# Substitutions in an antibody Fv designed against a plant CSD domain-containing protein

The target was a CSD domain-containing protein from Viridiplantae.

Target sequence: MGENRMTGKVKWFDDQKGYGFISPDDGGDDLFVHQSSIRSEGFRSLADGEEVEYVVESSEGRPKAIEVTGPNGNPFMQDNFS

Starting Fv, numbered sequentially along each chain: VH: EVQLVESGGGLVKPGGSLKLSCAASGFTFSDYDMSWVRQTPEKRLEWVAMIKKKGNKTYYPDSVKGRFTISRDNAKNTLYLQMSSLRSEDTAMYYCAREGIKFKLEYWGQGTLVTVSS VL: DIQMTQSPASQSASLGESVTITCLASQTVFFLLAWYQQKPGKSPQLLIYAADNLADGVPSRFSGSGSGTKFSFKISSLQAEDFVSYYCQQSYLYPYTFGGGTKLEIK

Folding the sequences together gives this model.
């Protein structure tokens, strides 16, 4: 089985607490995302409304988004500027 | 101005069925996930169903799964709860609630009473 | 399911005092915990969401804190209208679950 990447938009992300939720484009359940699952060469953060790709990690209870990237598997639209 | 008004509660015998309604006004109903929450005579609060804003996903605790069905009609701004195989422990005040950002239940209706008794 | 253990079940206090109510979660809920007030004969009303955010229009004498598995709710300088019931609720995992409630009674 190949990697099953999905697309969605960031519903919200709290930079200070390091977590948020992604709304899948297919209209499925909102997915929990922790900053540790964001693929970035710099600060691990997401912007509200940002387009993302991810893998759904099935778990007991609410599903999670892992291996979260920008479109086409690229690092996020936010770069390493501060 | 947000209003949620439940109706359809009443007295029903064990094993019976009942359908609750929640009329929504003062907001764009189709933009919000909706829940049913019940409060038992012992004042315990129990979440019993949730439906996504598009109506494509529903969630239930094990205590009601297979017996209760949440649904919505976005054209009529109405949330429903179909209850079947009712038990005495389903006796409660049933509230509909609007889920906001960060999954807070920020608006609740006044409730409708369901009594399951022989 | 995530069990929410709320304590105390009841509390007596006097006007002007402060009280603290605690909720313990059986596993982490991160910050996804809300506090509700319920007056007799009324539906619950949201006071605090995401552990420490005051809902619109809620007086500043109400506050929340905590993360993970342990959460606190505090009322400073108790007013007569505060002697009602309070509930915590986690919204991290389905099914959403509530604490058993705390009834606050005037001494």
């Amino acid at each position: 089985m190949g990697e099953n990447r999905m697309t969605g938009k960031v519903k919200w992300f709290d930079d200070q607490k390091g977590y948020g939720f992604i709304s899948p484009d297919d209209g499925g359940d909102d997915l929990f995302v922790h900053q540790s699952s964001i693929r970035s060469e710099g600060f691990r953060s997401l912007a509200d409304g940002e387009e993302v790709e991810y893998v759904v990690e099935s778990s007991e209870g609410r599903p999670k988004a892992i291996e979260v990237t920008g479109p086409n598997g690229n690092p996020f639209m936010q770069d390493n500027f501060s | 101005e947000v209003q949620l008004v439940e109706s359809g509660g009443g007295l029903v015998k064990p094993g019976g069925s009942l359908k609750l309604s929640c009329a929504a006004s003062g907001f764009t109903f189709s933009d919000y996930d909706m829940s049913w929450v019940r409060q038992t005579p012992e004042k315990r609060l129990e979440w019993v169903a949730m439906i996504k804003k598009k109506g494509n996903k529903t969630y239930y605790p094990d205590s009601v799964k297979g017996r209760f069905t949440i649904s919505r009609d976005n054209a009529k701004n109405t949330l429903y709860l179909q209850m079947s195989s009712l038990r005495s422990e389903d006796t409660a005040m049933y509230y509909c609630a609007r889920e906001g950002i960060k999954f807070k239940l920020e608006y609740w209706g006044q409730g409708t009473l369901v009594t399951v008794s022989s | 399911d995530i069990q929410m253990t709320q304590s105390p079940a009841s509390q007596s206090a006097s006007l002007g005092e402060s009280v603290t109510i605690t909720c313990l979660a059986s596993q982490t809920v991160f910050f996804l915990l809300a506090w509700y007030q319920q007056k007799p004969g009324k539906s619950p009303q949201l006071l605090i969401y995401a552990a420490d955010n005051l809902a619109d229009g809620v007086p500043s004498r109400f506050s929340g804190s905590g993360s993970g598995t342990k959460f606190s709710f505090k009322i400073s300088s108790l007013q007569a209208e505060d002697f009602v019931s309070y509930y915590c609720q986690q919204s991290y995992l389905y099914p959403y679950t509530f604490g058993g409630g705390t009834k606050l009674e005037i001494k």

All structures and outcomes here were predicted computationally, and none was tested by experiment.

## Trial 1: heavy-chain K to A at position 52, light-chain Y to F at position 96

This variant was predicted to be strongly destabilizing for binding. In the parent sequence, heavy-chain K52 in CDR-H2 formed a salt bridge with target D30, and light-chain Y96 in CDR-L3 hydrogen-bonded to target R62. The substitutions removed the charge and hydroxyl suited to those bonds, and the variant could not be placed reliably on the target. Either loss could have been responsible.

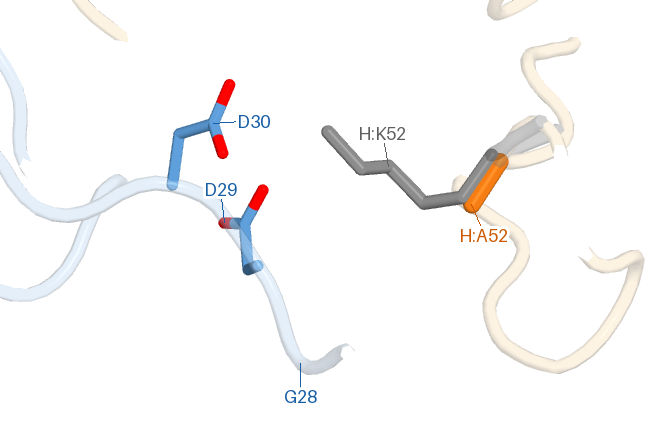
Heavy-chain K to A at position 52, overlaid on the parent pose near target G28, D29 and D30, with the old side chain gray, the new one orange and target residues blue. Throughout, dashed lines are the polar contacts of just the one model drawn; only those that persist from model to model count as bonds in the text.

## Trial 2: heavy-chain K to R at position 102, light-chain Y to S at position 94

These substitutions were about neutral for predicted affinity and were not kept. Heavy-chain R102 in CDR-H3, long and positive like lysine, preserved the packing on target W12 and the salt bridge with D14. Light-chain S94 lost the tyrosine's contact with target R62. New contacts from the heavy chain to target D25, D26 and D30 may have compensated.

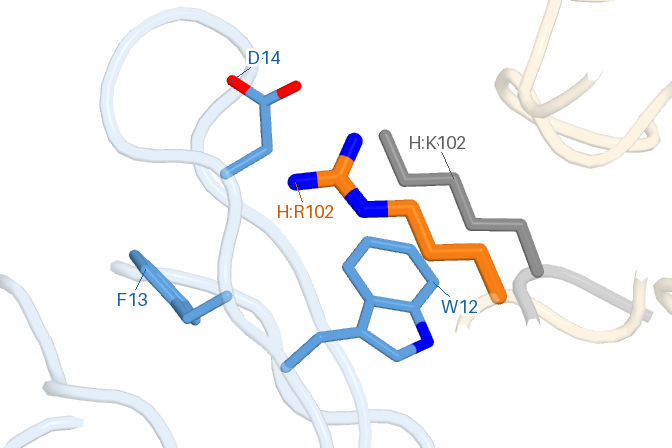
Heavy-chain K to R at position 102, with target W12, F13 and D14.

## Trial 3: heavy-chain Y to R at position 59, light-chain L to Q at position 32

The modelled interface was better than that of the parent sequence, and both substitutions were carried forward. In CDR-H2, heavy-chain Y59 had packed against and hydrogen-bonded to target D29; arginine formed a salt bridge instead. In CDR-L1, light-chain L32 had rested on target W12, Y19 and F21. Glutamine kept the first two contacts and added a hydrogen bond to Y19, which leucine's side chain cannot make.

Heavy-chain D33 and E99 also gained salt bridges with target K11. Better polar pairing probably helped, although neither substitution could be credited alone.

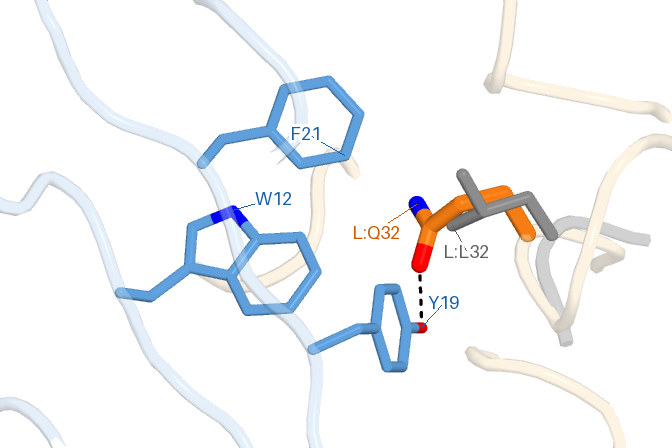
Light-chain L to Q at position 32, with target W12, Y19 and F21.

## Trial 4: light-chain F to W at position 30 and Y to V at position 92

The predicted effect on binding was severely detrimental. Light-chain F30 had packed on target Y19 and F32, and light-chain Y92 on target F21, F32 and R62. No dependable pose emerged for the variant. The larger tryptophan may have crowded this aromatic patch, or the short valine may have failed to cover it.

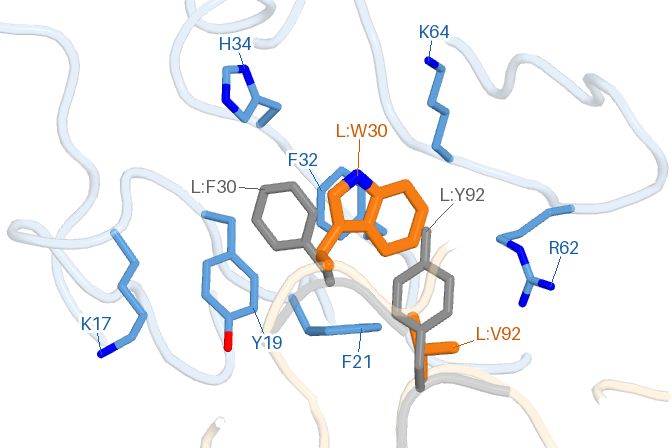
Light-chain Y to V at position 92 and F to W at position 30, with target residues including Y19, F21, F32 and R62.

## Trial 5: heavy-chain N to G at position 56

With this substitution, the target was expected to be held about as tightly, so the parent sequence stayed. Heavy-chain N56 in CDR-H2 had only grazed target G27, and glycine made no lasting contact. The side chain apparently contributed little.

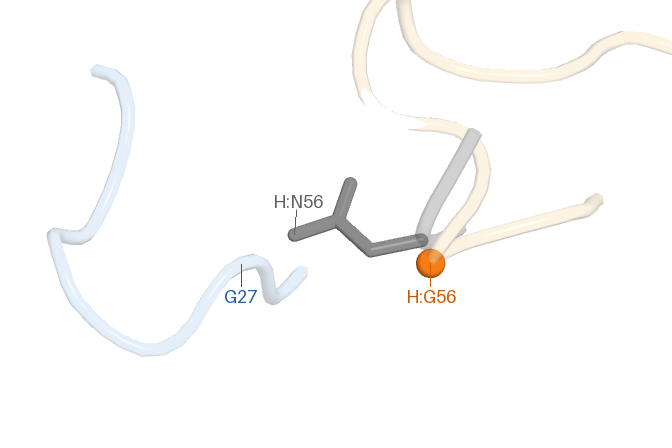
Heavy-chain N to G at position 56, with target G27.

## Trial 6: heavy-chain E to D at position 99, light-chain D to G at position 52

The prediction for this variant was a large destabilization of binding. Heavy-chain E99 in CDR-H3 had formed a salt bridge with target K11, and light-chain D52 in CDR-L2 another with target K17. Aspartate retains the charge of glutamate with less reach, while glycine removes the charge and loosens the backbone. The variant had no reliable pose, and the two effects could not be separated.

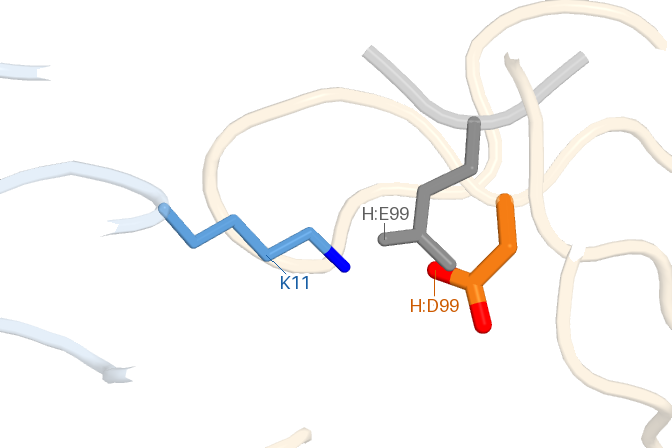
Heavy-chain E to D at position 99, with target K11.

## Trial 7: light-chain F to K at position 30

This substitution sharply reduced predicted affinity. The ring of light-chain F30 had lain against target Y19 and F32, and with lysine no convincing complex was found. A flexible, charged chain was probably a poor replacement for a flat hydrophobic surface, particularly with target K17 nearby.

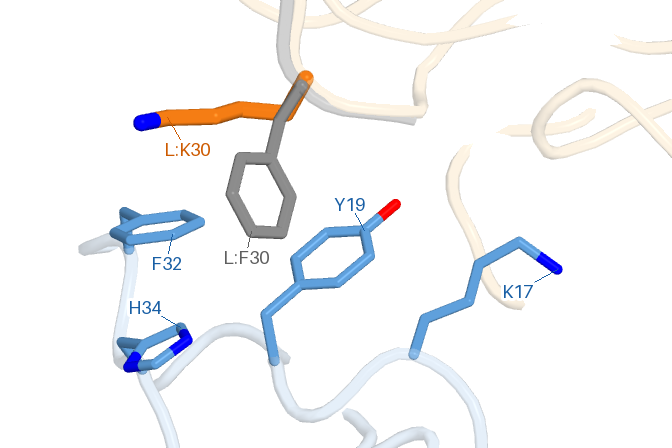
Light-chain F to K at position 30, with target K17, Y19, F32 and H34.

## Trial 8: light-chain Q to L at position 32 and Y to R at position 92

The computed interface was far worse than that of the parent sequence, with no well-defined pose. Restoring light-chain L32 removed the amide that hydrogen-bonded to target Y19. Light-chain R92 replaced a ring that had packed on target F21, F32 and R62. Since leucine had been compatible with the starting complex, arginine was the likelier cause.

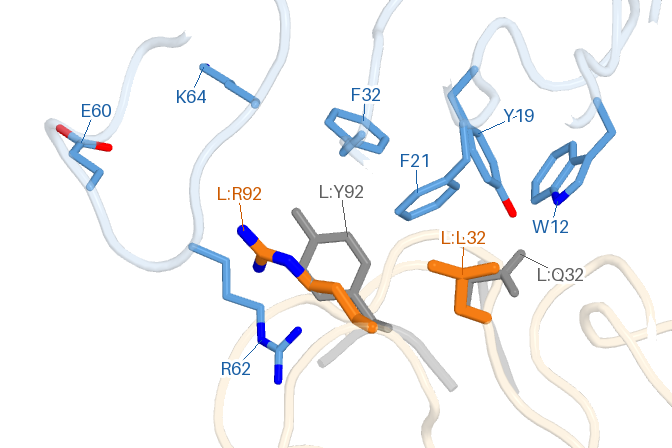
Light-chain Y to R at position 92 and Q to L at position 32, with target residues including Y19, F21, F32 and R62.

## Trial 9: light-chain T to I at position 28

The effect on predicted binding was essentially neutral, and the substitution was not retained. Neither threonine nor isoleucine at this CDR-L1 position touched the target consistently, so the added hydrophobic surface had no evident partner.

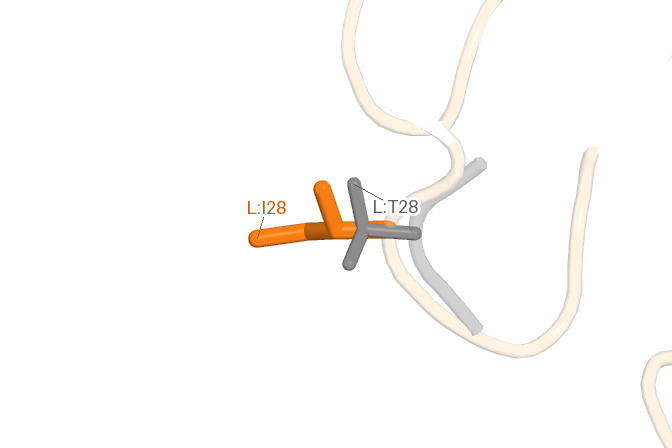
Light-chain T to I at position 28, with no target residue near enough to be drawn.

## Trial 10: heavy-chain R to Y at position 59, light-chain F to S at position 30

This variant was expected to hold the target much more weakly. Heavy-chain Y59 gave up the charge that paired with target D29, and light-chain S30 lacked the ring that covered target Y19 and F32. The binding pose became uncertain. The starting design had accommodated heavy-chain Y59, which suggested that losing the ring mattered more.

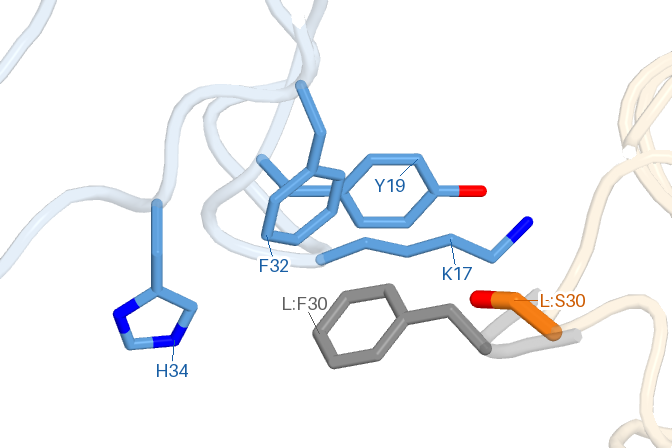
Light-chain F to S at position 30, with target K17, Y19, F32 and H34.

## Trial 11: light-chain Y to R at position 92

This substitution was predicted to destabilize binding severely. It left no reliable pose even with light-chain Q32 intact, so it was sufficient to explain trial 8. Arginine probably could not reproduce the tyrosine's packing on target F21, F32 and R62, and it may have been repelled by target R62 and K64.

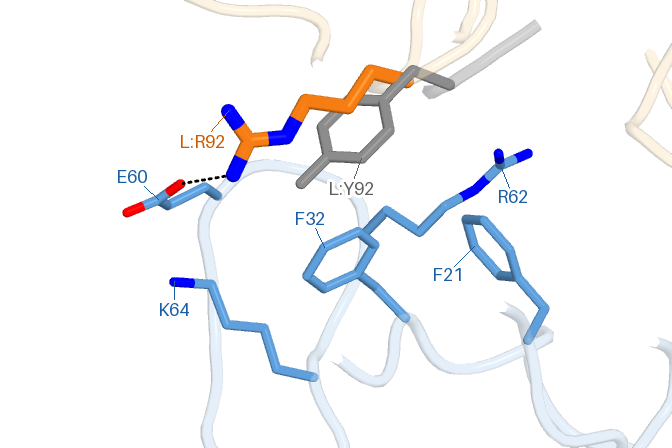
Light-chain Y to R at position 92, with target F21, F32, E60, R62 and K64.

## Trial 12: heavy-chain D to K at position 33, light-chain F to N at position 30

Together these substitutions greatly reduced predicted affinity. Heavy-chain D33 in CDR-H1 had formed a salt bridge with target K11 while lying near the like-charged D30, so reversing its charge could have exchanged one repulsion for another. Light-chain N30 removed the ring from target Y19 and F32. Without a trustworthy pose, the damage could not be apportioned.

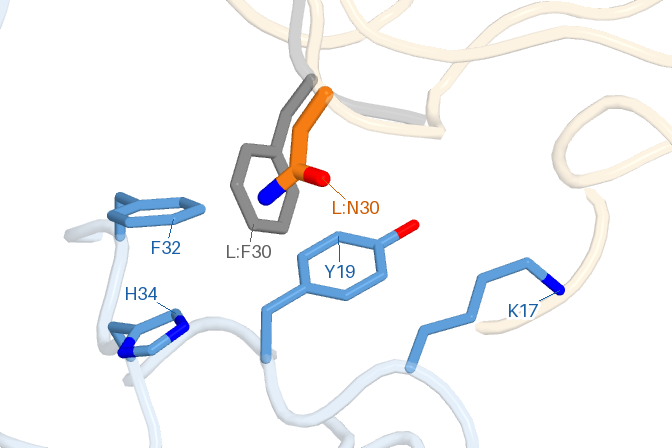
Light-chain F to N at position 30, overlaid on the parent pose near target K17, Y19, F32 and H34.

## Trial 13: heavy-chain F to M at position 103, light-chain F to P at position 31

The modelled interface was much poorer than that of the parent sequence. Heavy-chain F103 in CDR-H3 had packed on target K11, W12 and F21; methionine lost the contact with W12. Light-chain P31 still touched target K17 and Y19, as phenylalanine had, and light-chain Q32 gained a contact with target F21. These modest changes did not explain so large a decline, though smaller packing surfaces or strain from proline may have contributed.

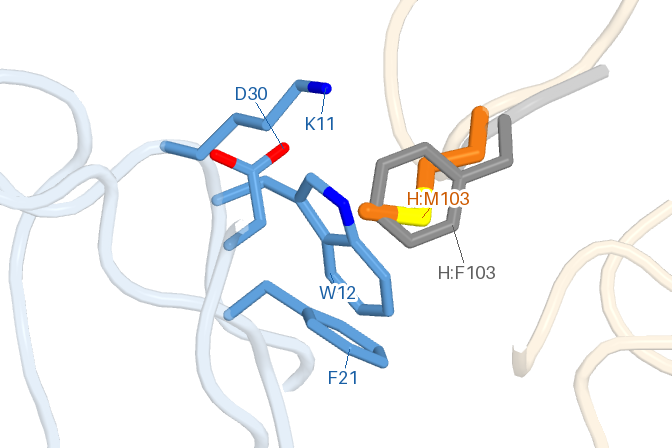
Heavy-chain F to M at position 103, with target K11, W12, F21 and D30.

## Trial 14: light-chain Y to H at position 92

The predicted effect on binding was detrimental, though milder than with arginine. Light-chain H92 still packed on target F32 and made a backbone hydrogen bond to R62, but lost the tyrosine's packing on F21 and R62. Heavy-chain F103 gained contact with target D30, while heavy-chain K102 stopped packing on target D14. The smaller, more polar ring seemed only a partial substitute for tyrosine.

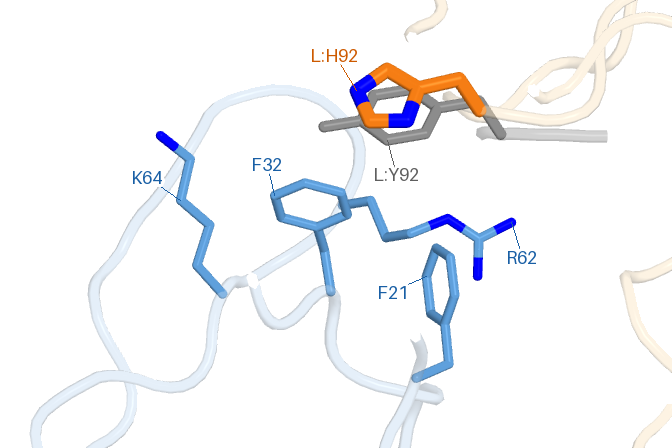
Light-chain Y to H at position 92, with target F21, F32, R62 and K64.

## Trial 15: heavy-chain K to L at position 52, light-chain Y to V at position 92

With these substitutions, the target was predicted to be held far more weakly. Heavy-chain K52 had formed a salt bridge with target D30 and a hydrogen bond to the backbone of G28, neither of which a leucine side chain can supply. Light-chain V92 again removed the ring from target F21, F32 and R62. No credible pose remained, and either change might have sufficed.

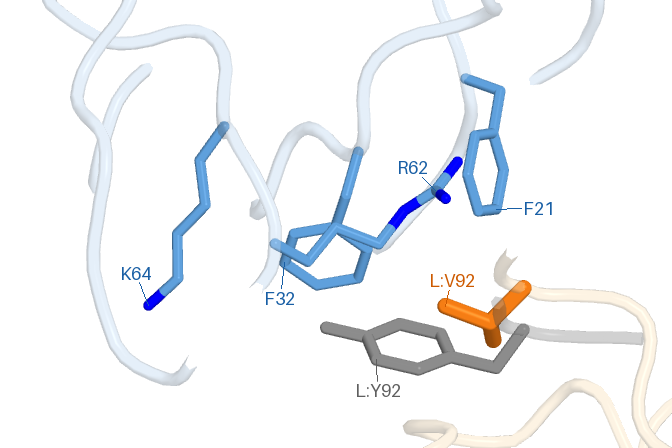
Light-chain Y to V at position 92, with target F21, F32, R62 and K64.

## Trial 16: light-chain L to S at position 93

This variant was computed to be stabilizing for binding and became the parent sequence. Light-chain L93 in CDR-L3 had packed on target G61 and R62, whereas serine touched only G61. The contacts did not explain the gain. A small polar residue may simply have suited this polar target loop better.

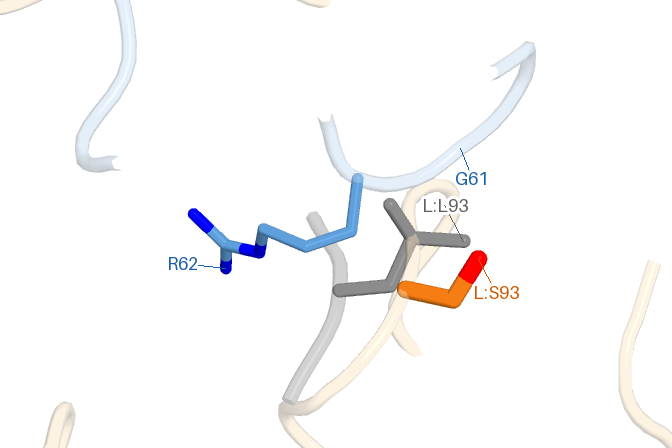
Light-chain L to S at position 93, with target G61 and R62.

## Trial 17: heavy-chain K to E at position 104, light-chain Y to F at position 94

These substitutions enhanced predicted affinity, and both were carried forward. Light-chain F94 kept the tyrosine's packing and backbone hydrogen bond with target G61 and added packing on R62. Heavy-chain position 104 in CDR-H3 made no persistent target contact with either residue, but nearby heavy-chain I101 gained packing on target K11 and a backbone hydrogen bond to W12. The benefit could have come from the ring's fit, an indirect adjustment of CDR-H3, or both.

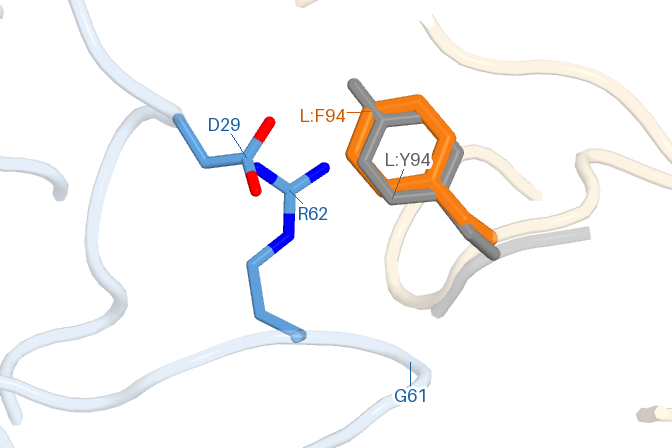
Light-chain Y to F at position 94, with target D29, G61 and R62.

## Trial 18: light-chain D to T at position 52 and Y to F at position 96

The predicted interface was about equal to that of the parent sequence, which was retained. Light-chain T52 lost the salt bridge with target K17, and light-chain F96 lost the hydrogen bond to target R62, each keeping only a glancing contact. Light-chain F30 gained packing on target Y19. Both polar bonds thus appeared dispensable here, pointing tentatively to heavy-chain A52 as the problem in trial 1, and to heavy-chain D99 or the flexibility of light-chain G52 in trial 6.

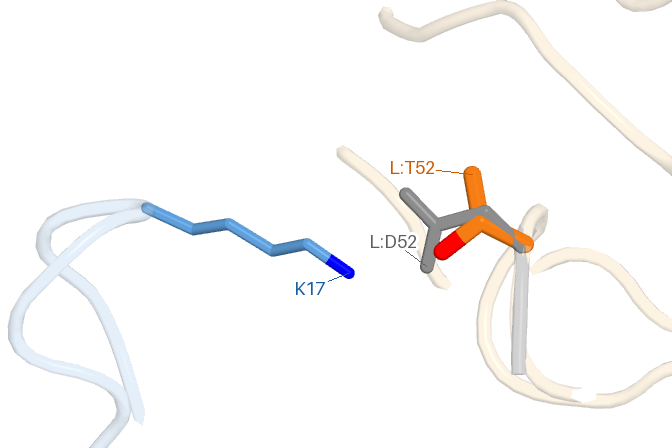
Light-chain D to T at position 52, with target K17.

## The final design

The best design came from trial 17. It carried heavy-chain R59 and E104 and light-chain Q32, S93 and F94. Its interface was modelled with confidence, and its predicted binding was far better than that of the starting Fv.

Final sequence: VH: EVQLVESGGGLVKPGGSLKLSCAASGFTFSDYDMSWVRQTPEKRLEWVAMIKKKGNKTRYPDSVKGRFTISRDNAKNTLYLQMSSLRSEDTAMYYCAREGIKFELEYWGQGTLVTVSS VL: DIQMTQSPASQSASLGESVTITCLASQTVFFQLAWYQQKPGKSPQLLIYAADNLADGVPSRFSGSGSGTKFSFKISSLQAEDFVSYYCQQSYSFPYTFGGGTKLEIK

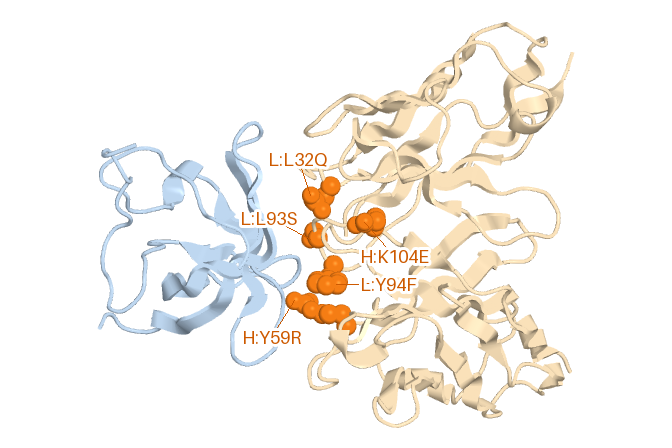
The whole final complex, with the target pale blue, the binder pale orange and side chains that differ from the start as orange spheres.

## What the predictions favor against this target

The predictions favored close coverage of the target's aromatic strand residues W12, Y19, F21 and F32. Light-chain F30 and Y92 had the clearest support: every variant replacing either fared worse, including single substitutions. Light-chain F31 and heavy-chain I101, K102 and F103 extended the packing, and light-chain Q32 combined packing with a hydrogen bond to target Y19.

The target's acidic loop appeared to favor positive side chains, with heavy-chain K52 paired to D30 and heavy-chain K57 and R59 to D29, although none was tested alone. Beside target G61 and R62, the predictions favored a small polar residue at light-chain position 93, with F94 and backbone hydrogen bonds from CDR-L3 completing the contact.

The changes to avoid were lysine at light-chain position 30 and arginine or histidine at light-chain position 92. Paired substitutions also cautioned against other replacements of those rings, removing the charge of heavy-chain K52, reversing that of heavy-chain D33, shortening heavy-chain E99, or replacing heavy-chain F103 and light-chain F31 together. Heavy-chain position 56 and light-chain position 28 tolerated the substitutions tried, with no predicted benefit.